# Side-chain replacements in a nanobody against an MmcQ/YjbR family protein

The nanobody covered a patch of helix, strands and loops on an MmcQ/YjbR family DNA-binding protein from Bacteroidota. This surface mixed hydrophobic side chains with threonines and aspartates. All structures and binding effects described here were inferred by computation, not observed in experiments.

Target sequence: MEVDEIFDYALSLPHTEGTTPFGPDVIVFKTYQKVFLLLTLQSEPIRMNYKANPDDIMMQREEYPDFIFPGYHMNKKHWNTLHINRSIPTKLVKQWIQNSYLLVQPKKAKKQGK

Starting binder: QVQLVESGGGLVQPGGRLRLSCAASGFTSAISAMQWYRQSPGTERELVAAIVFRFSFTDYGDSVKGRFTISRDNAKTTVYLEMNSLKPEDTATYYCSARTKLGTYWGRGTQVTVSS

Backbone model:
């Protein structure tokens, strides 16, 4: 999945905003003031930090060991770092972004986002 | 030589407006983002506005949201800060910065003074 597609998809999610609290190299995406995605733009490859269920965290790293690593500068029990690539299907990357978004939303906001 | 040259600062009454410009020249590495920071004596430098070139993505400090607009000339490496509804608390030295793979570069700053 291309980084421009990730950017557009993340911002398409309801009640989402992007910010640069750590400077312009990292775009932080929040929903209802909760962080669910970070894009690191000056790394090679470009990186995406996302939240996942504890049960899925290790399975994703094991299934994609060349691309998915423990969350960089994040709680490694809840965050993964994806190195942006074209090998992983776009549909799957979108699912990981959406799941991260849903994990941080208040329950009331999830109903309104439908 | 790498240069960032700010212009457009000055003295303005409350409720007034100013337009700052920052011209970048002499860069050998691609600029990925440009920003405006400001600092008053005795305070820490704070972000005013940022533009990330890849997405034309803009971000603003909370105190200036809705009043200030960052933009750039895509044909030139020049960014602008349109400052509307100026307040005395906007009084500061405004610094332009540019981010490259080699690091962050800073201009010398331009003074903005909003009379109380």
């Amino acid at each position: 999945m291309e980084v421009d597609e990730i950017f557009d998809y993340a911002l398409s999610l309801p009640h989402t905003e992007g910010t640069t609290p750590f400077g312009p190299d990292v775009i932080v995406f929040k929903t209802y003031q909760k962080v669910f995605l970070l894009l690191t733009l000056q790394s090679e490859p470009i990186r995406m930090n996302y939240k996942a269920n504890p049960d899925d965290i290790m399975m994703q790293r094991e299934e994609y060991p060349d691309f998915i690593f423990p969350g960089y500068h994040m709680n490694k029990k809840h965050w993964n770092t994806l190195h942006i690539n074209r090998s992983i299907p776009t549909k799957l990357v979108k699912q990981w972004i959406q799941n991260s978004y849903l994990l941080v939303q208040p329950k009331k906001a999830k109903k309104q986002g439908k | 030589q790498v240069q960032l040259v700010e212009s457009g600062g000055g003295l303005v009454q409350p409720g007034g407006r100013l337009r700052l410009s920052c011209a970048a020249s002499g860069f050998t590495s691609a600029i990925s983002a440009m920003q405006w920071y400001r600092q008053s004596p005795g305070t820490e430098r704070e972000l005013v506005a940022a533009i990330v070139f890849r997405f034309s993505f803009t971000d603003y400090g909370d105190s200036v949201k809705g009043r200030f607009t960052i933009s750039r000339d895509n044909a030139k490496t020049t960014v602008y800060l349109e400052m509307n509804s100026l307040k005395p608390e906007d009084t500061a030295t405004y610094y332009c910065s540019a981010r490259t793979k080699l690091g962050t570069y800073w201009g010398r700053g331009t003074q903005v003074t909003v009379s109380s």

Numbering runs sequentially along each chain, without an antibody numbering scheme. Initially, binder Phe55 and Phe57 in CDR2 lay against target Phe7 and Ile27, while binder Ala33, Gln35 and Val52 surrounded target Pro24. Binder Arg54 and Arg99 formed salt bridges with target Asp4 and Asp25, respectively. Each step altered the current lead, beginning with this design.

## Step 1: p.Ser32Leu, p.Phe55Val, p.Phe57Thr and p.Arg99Tyr

Together, these replacements reduced predicted binding. The binder shifted, and its Leu32 found hydrophobic contacts, but Val55 and Thr57 no longer reached target Ile27. Binder Tyr99 hydrogen-bonded to target Asp25 in place of the salt bridge. Lost aromatic packing and lost charge were both plausible costs.

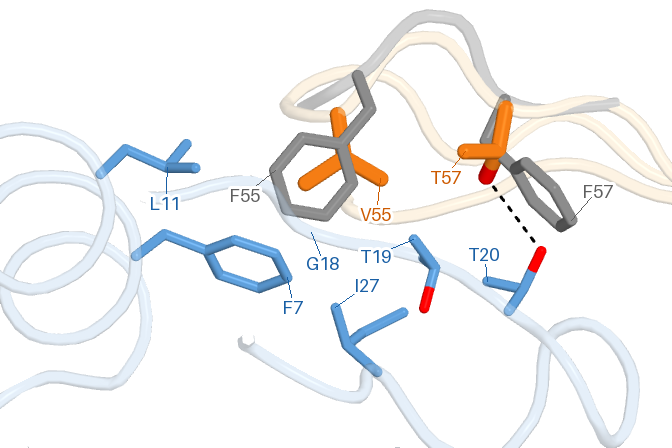
Replacements p.Phe55Val and p.Phe57Thr near target Phe7, Thr20 and Ile27, with the old binder laid onto the new pose (old side chains gray, new ones orange, target residues blue). Throughout, dashed lines are the polar contacts of just the one model drawn; the text counts only contacts that most of the models share.

## Step 2: p.Val52Pro and p.Arg99Ser

Predicted binding strength was far below the current lead's, and no reliable complex emerged. Proline may have distorted CDR2 beside target Pro24, while serine in CDR3 could not form a salt bridge with target Asp25.

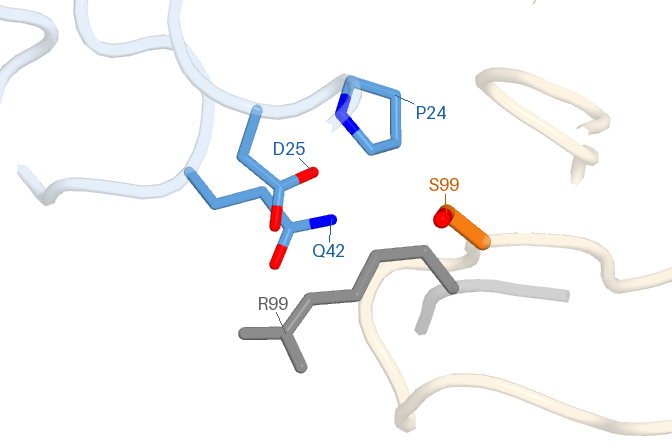
Replacement p.Arg99Ser near target Pro24, Asp25 and Gln42.

## Step 3: p.Ala33Arg, p.Phe55Val, p.Phe57Met and p.Asp59Tyr

Built from the current lead, this variant was predicted to be much the weaker binder. In a shifted pose, binder Arg33 gained a salt bridge to target Asp25. However, binder Val55 retained only target Phe7, and Tyr59 lacked the aspartate's hydrogen bonds to target Thr20. One new ion pair apparently could not compensate.

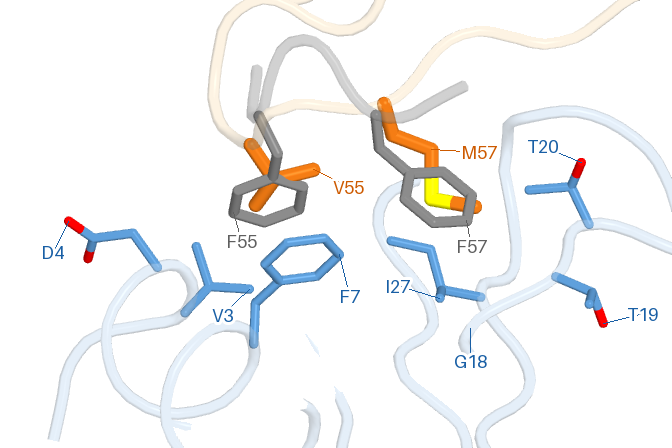
Replacements p.Phe57Met and p.Phe55Val near target Phe7, Thr20 and Ile27.

## Step 4: p.Val52Thr, p.Arg54His, p.Phe55Val and p.Arg99Lys

In short, these four meant far worse expected binding. They altered both of the binder's salt-bridging arginines and reduced its hydrophobic surface, but without a trustworthy pose the cause remained unresolved.

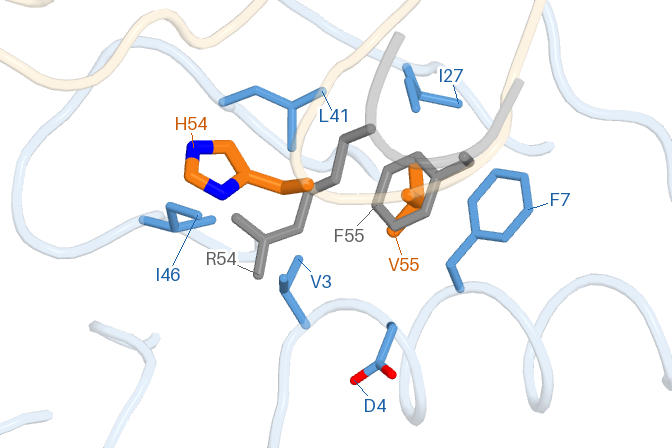
Replacements p.Phe55Val and p.Arg54His near target Asp4, Phe7 and Leu41.

## Step 5: p.Phe55Leu and p.Phe57Leu

With two leucines, the modelled association was disfavored relative to the current lead. Binder Leu55 kept the same partners, whereas Leu57 lost target Thr19 and Thr20. Hydrophobicity alone seemed insufficient; broad, flat rings probably covered this patch better.

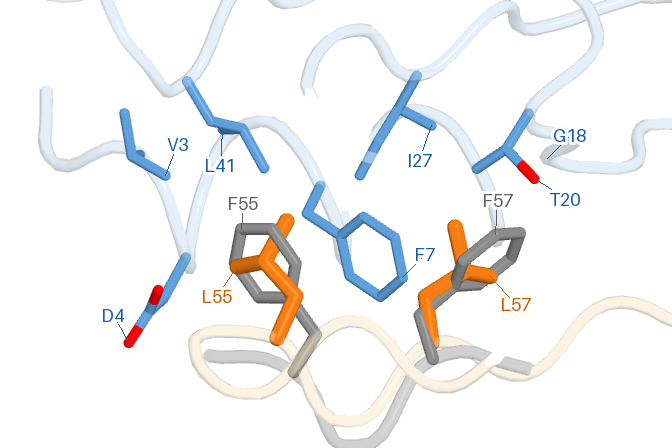
Replacements p.Phe57Leu and p.Phe55Leu near target Phe7, Thr20 and Ile27.

## Step 6: p.Ala50Leu

The p.Ala50Leu form was predicted to grip the target more tightly and became the current lead. At the edge of CDR2, the alanine had only grazed target Thr20. Leucine packed against both Thr20 and Pro24, presumably filling unused space.

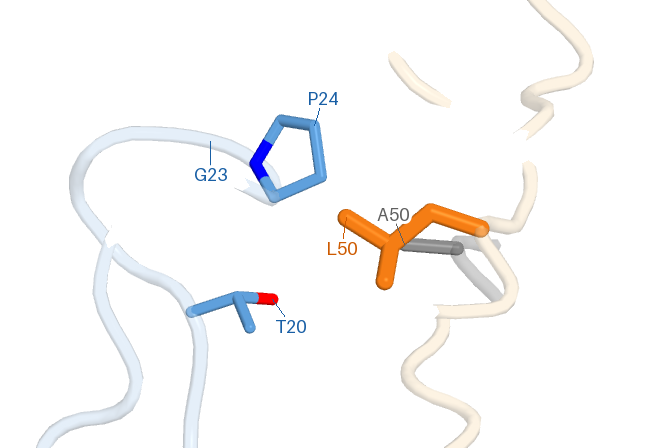
Replacement p.Ala50Leu near target Thr20, Gly23 and Pro24.

## Step 7: p.Arg54Gln

The effect of p.Arg54Gln was to lower predicted binding. Glutamine still touched target Val3, but offered Asp4 a neutral hydrogen bond instead of a salt bridge, suggesting that charge mattered. Binder Leu50 also lost contact with target Pro24.

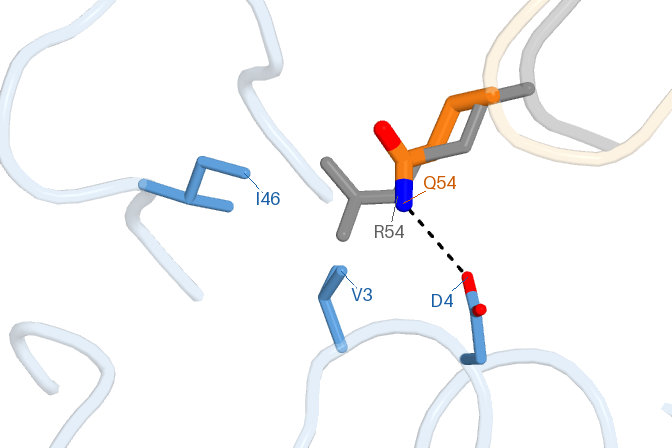
Replacement p.Arg54Gln near target Val3, Asp4 and Ile46.

## Step 8: p.Val52Trp

Computed binding for p.Val52Trp fell far below that of the current lead, with no dependable placement on the target. The valine had fitted against target Pro24, where an indole ring was probably too bulky.

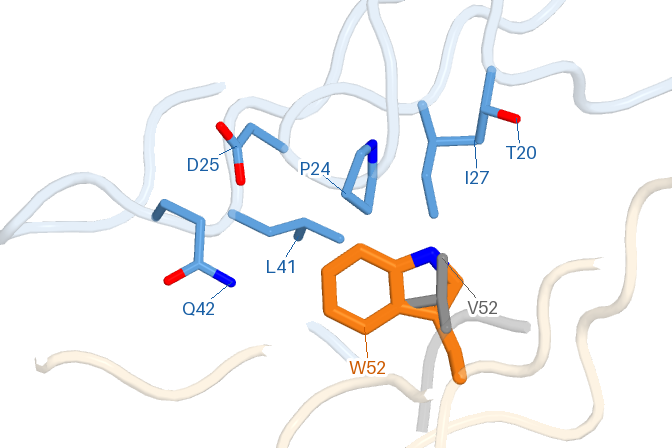
Replacement p.Val52Trp near target Pro24, Ile27 and Leu41.

## Step 9: p.Val52Ile and p.Thr100Leu

This variant was the stronger predicted binder and replaced the current lead. One carbon larger than valine, binder Ile52 kept target Pro24 and also reached Ile27 and Leu41. In CDR3, Leu100 only brushed target Gln42, as threonine had. The contacts pointed toward isoleucine, although neither replacement was tested alone.

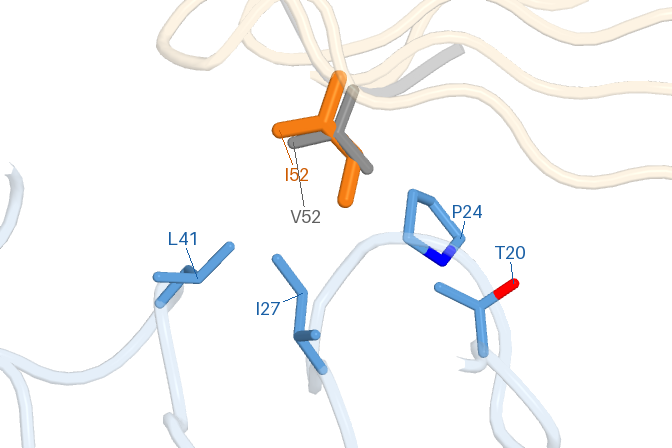
Replacement p.Val52Ile near target Pro24, Ile27 and Leu41.

## Step 10: p.Thr28Val, p.Ala33Ser, p.Gln35Met and p.Leu50Asp

The result was better expected binding, and all four were carried forward. Binder Asp50 still contacted target Pro24 and now hydrogen-bonded to Thr20, plausibly suiting its hydroxyl group. In CDR1, Ser33 and Met35 stayed against target Pro24, while Val28 had no lasting contact. Binder Phe57 exchanged target Ile27 for Thr19. The gain could not be assigned to one replacement.

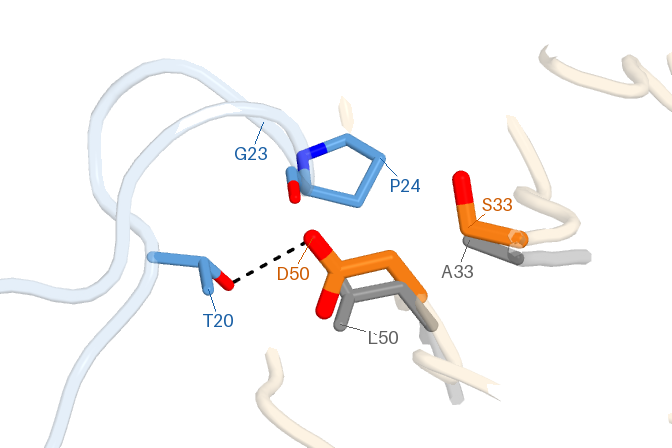
Replacements p.Leu50Asp and p.Ala33Ser near target Thr20, Gly23 and Pro24.

## Step 11: p.Ser32Tyr, p.Ser33Thr, p.Phe55Tyr and p.Arg99Glu

Predicted association was strongly disfavored relative to the current lead, and the binder's position was uncertain. Glutamate put a negative charge where arginine had paired with target Asp25, making repulsion one possible explanation.

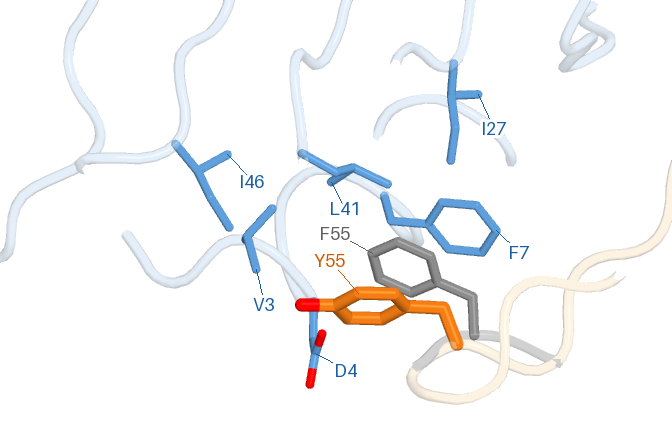
Replacement p.Phe55Tyr near target Asp4, Phe7 and Leu41, with the variant laid onto the earlier design's pose.

## Step 12: p.Ser33Met, p.Ile52Val, p.Arg54Tyr and p.Asp59Val

This form was expected to grip far less tightly and yielded no convincing complex. It shortened binder residue 52 and removed side chains that had bonded to target Asp4 and Thr20, so several losses may have accumulated.

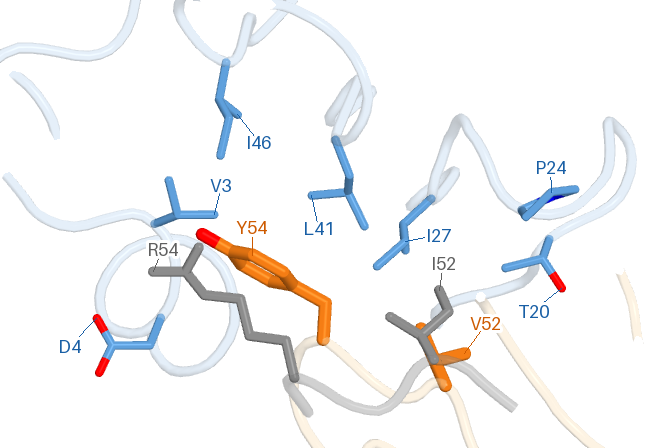
Replacements p.Arg54Tyr and p.Ile52Val near target Asp4, Pro24 and Ile27.

## Step 13: p.Arg54Ser

On its own, p.Arg54Ser sharply reduced predicted binding. Arginine had lain against target Val3 and paired with Asp4. The short, neutral serine maintained neither contact.

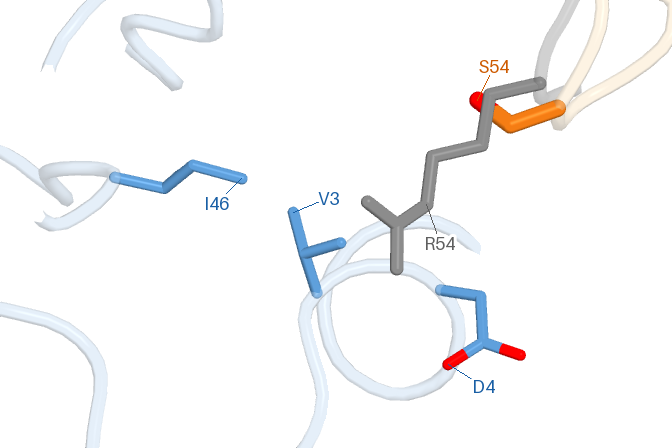
Replacement p.Arg54Ser near target Val3, Asp4 and Ile46.

## Step 14: p.Arg54Asn

Modelled binding strength for p.Arg54Asn was far lower than for the current lead. Asparagine lost both target Val3 and Asp4, which the longer glutamine had reached in an earlier lead. Length therefore seemed to matter alongside charge.

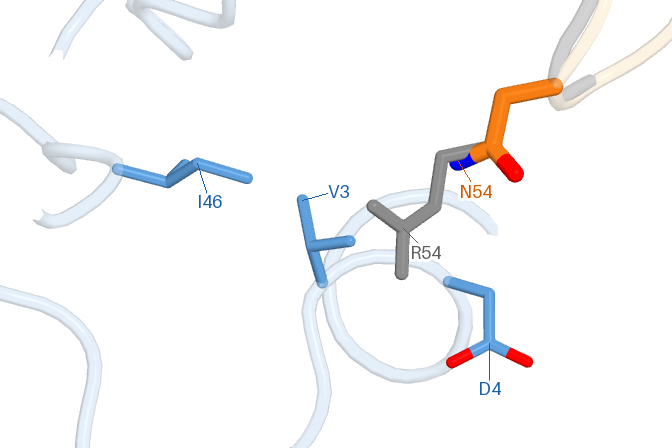
Replacement p.Arg54Asn near target Val3, Asp4 and Ile46.

## Step 15: p.Ser33Pro, p.Arg54Ala, p.Phe55His and p.Phe57Tyr

This variant was by far the weaker binder in the prediction and had no credible pose. Removing binder Arg54 might have been enough, although the more polar rings and the CDR1 proline could also have contributed.

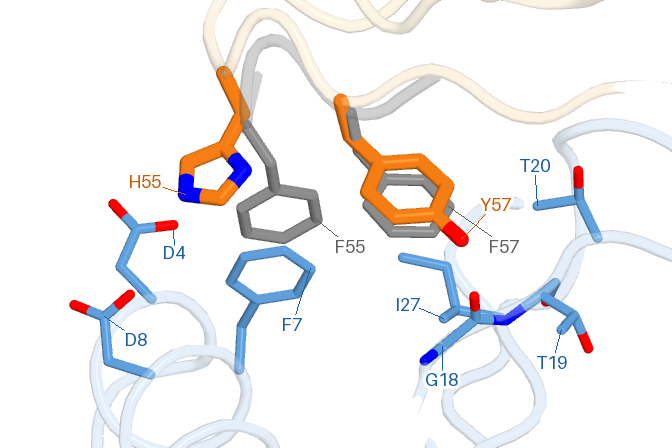
Replacements p.Phe57Tyr and p.Phe55His near target Asp4, Phe7 and Thr20, with the variant laid onto the earlier design's pose.

## Step 16: p.Phe55Tyr

For p.Phe55Tyr alone, the expectation was worse binding. Tyrosine kept the ring's packing partners and added a hydrogen bond to target Asp4. However, binder Arg54 lost target Val3, and Asp59 lost a hydrogen bond to target Thr20. Accommodating the hydroxyl may have disturbed the loop.

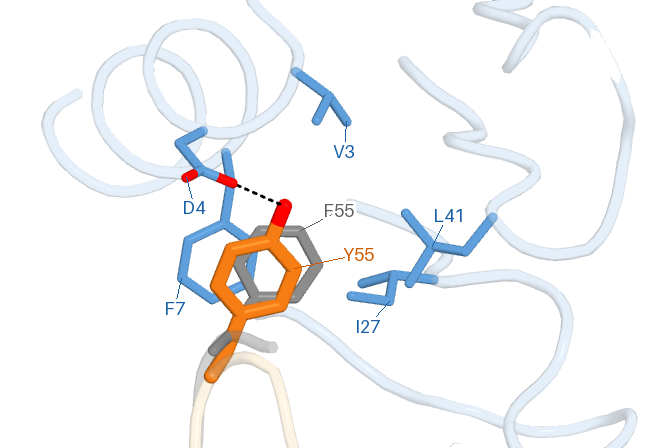
Replacement p.Phe55Tyr near target Val3, Asp4 and Phe7.

## Step 17: p.Phe57Val and p.Arg99Ile

With this pair, computed association was heavily disfavored relative to the current lead. Binder Val57 kept target Phe7 but lost Gly18, Thr19 and Thr20. Binder Ile99 touched target Pro24 but gave up the Asp25 salt bridge. Either loss could have been costly.

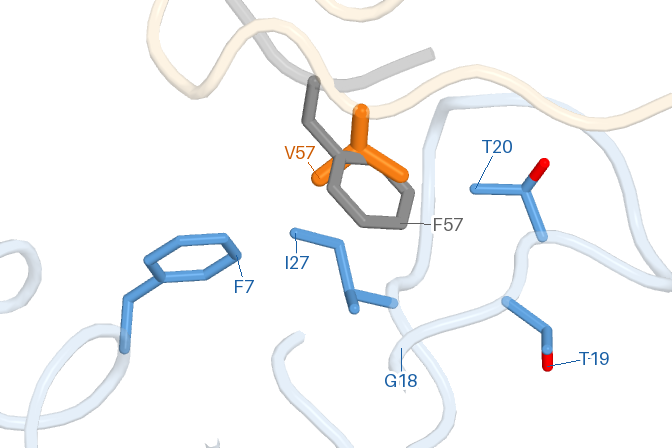
Replacement p.Phe57Val near target Phe7, Gly18, Thr19 and Thr20.

## Step 18: p.Lys101Arg

The p.Lys101Arg form was predicted to grip about as tightly as the current lead and was not retained. This CDR3 residue hydrogen-bonded to target Gln42 through its backbone, which probably explained why the exchange mattered little.

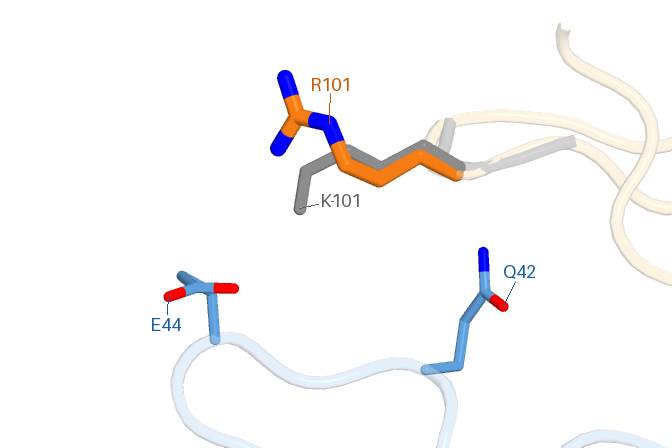
Replacement p.Lys101Arg near target Gln42 and Glu44.

## The resulting design

The best design came from step 10 and differed from the start by p.Thr28Val, p.Ala33Ser, p.Gln35Met, p.Ala50Asp, p.Val52Ile and p.Thr100Leu. It was predicted to bind far better than the start, with a confidently modelled interface.

Final binder: QVQLVESGGGLVQPGGRLRLSCAASGFVSAISSMMWYRQSPGTERELVADIIFRFSFTDYGDSVKGRFTISRDNAKTTVYLEMNSLKPEDTATYYCSARLKLGTYWGRGTQVTVSS

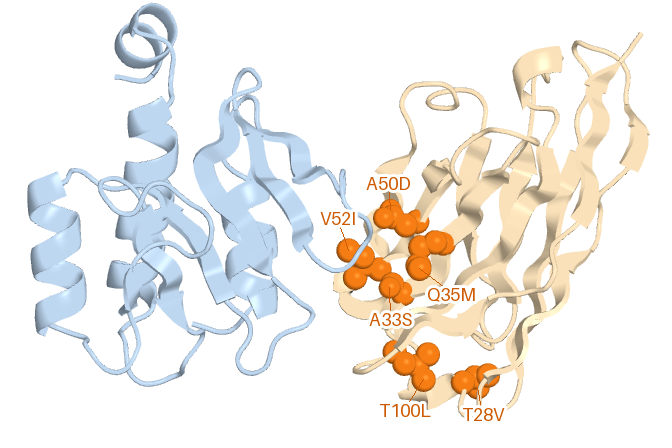
The whole final complex, with the target pale blue, the binder pale orange and side chains that differ from the start as orange spheres.

## What the target wanted from a binder

The predictions favored phenylalanines at binder positions 55 and 57 over the patch around target Phe7, and a long, positive arginine at 54 opposite target Asp4. Binder Arg99 opposite target Asp25 also appeared valuable, though it was only changed in combinations.

Around target Pro24, the favored design had a medium-sized aliphatic isoleucine at binder position 52, supported by Ser33 and Met35. Position 50 benefited from reaching target Thr20 and Pro24, and the best design used aspartates at 50 and 59 to hydrogen-bond with Thr20. Binder residues 100 and 101 held target Gln42 through their backbones.

The predictions argued against neutral and especially short side chains at binder position 54, tryptophan at 52, tyrosine at 55, and shrinking the pair of phenylalanines. A new polar bond was no assurance of better predicted binding when established contacts were lost with it.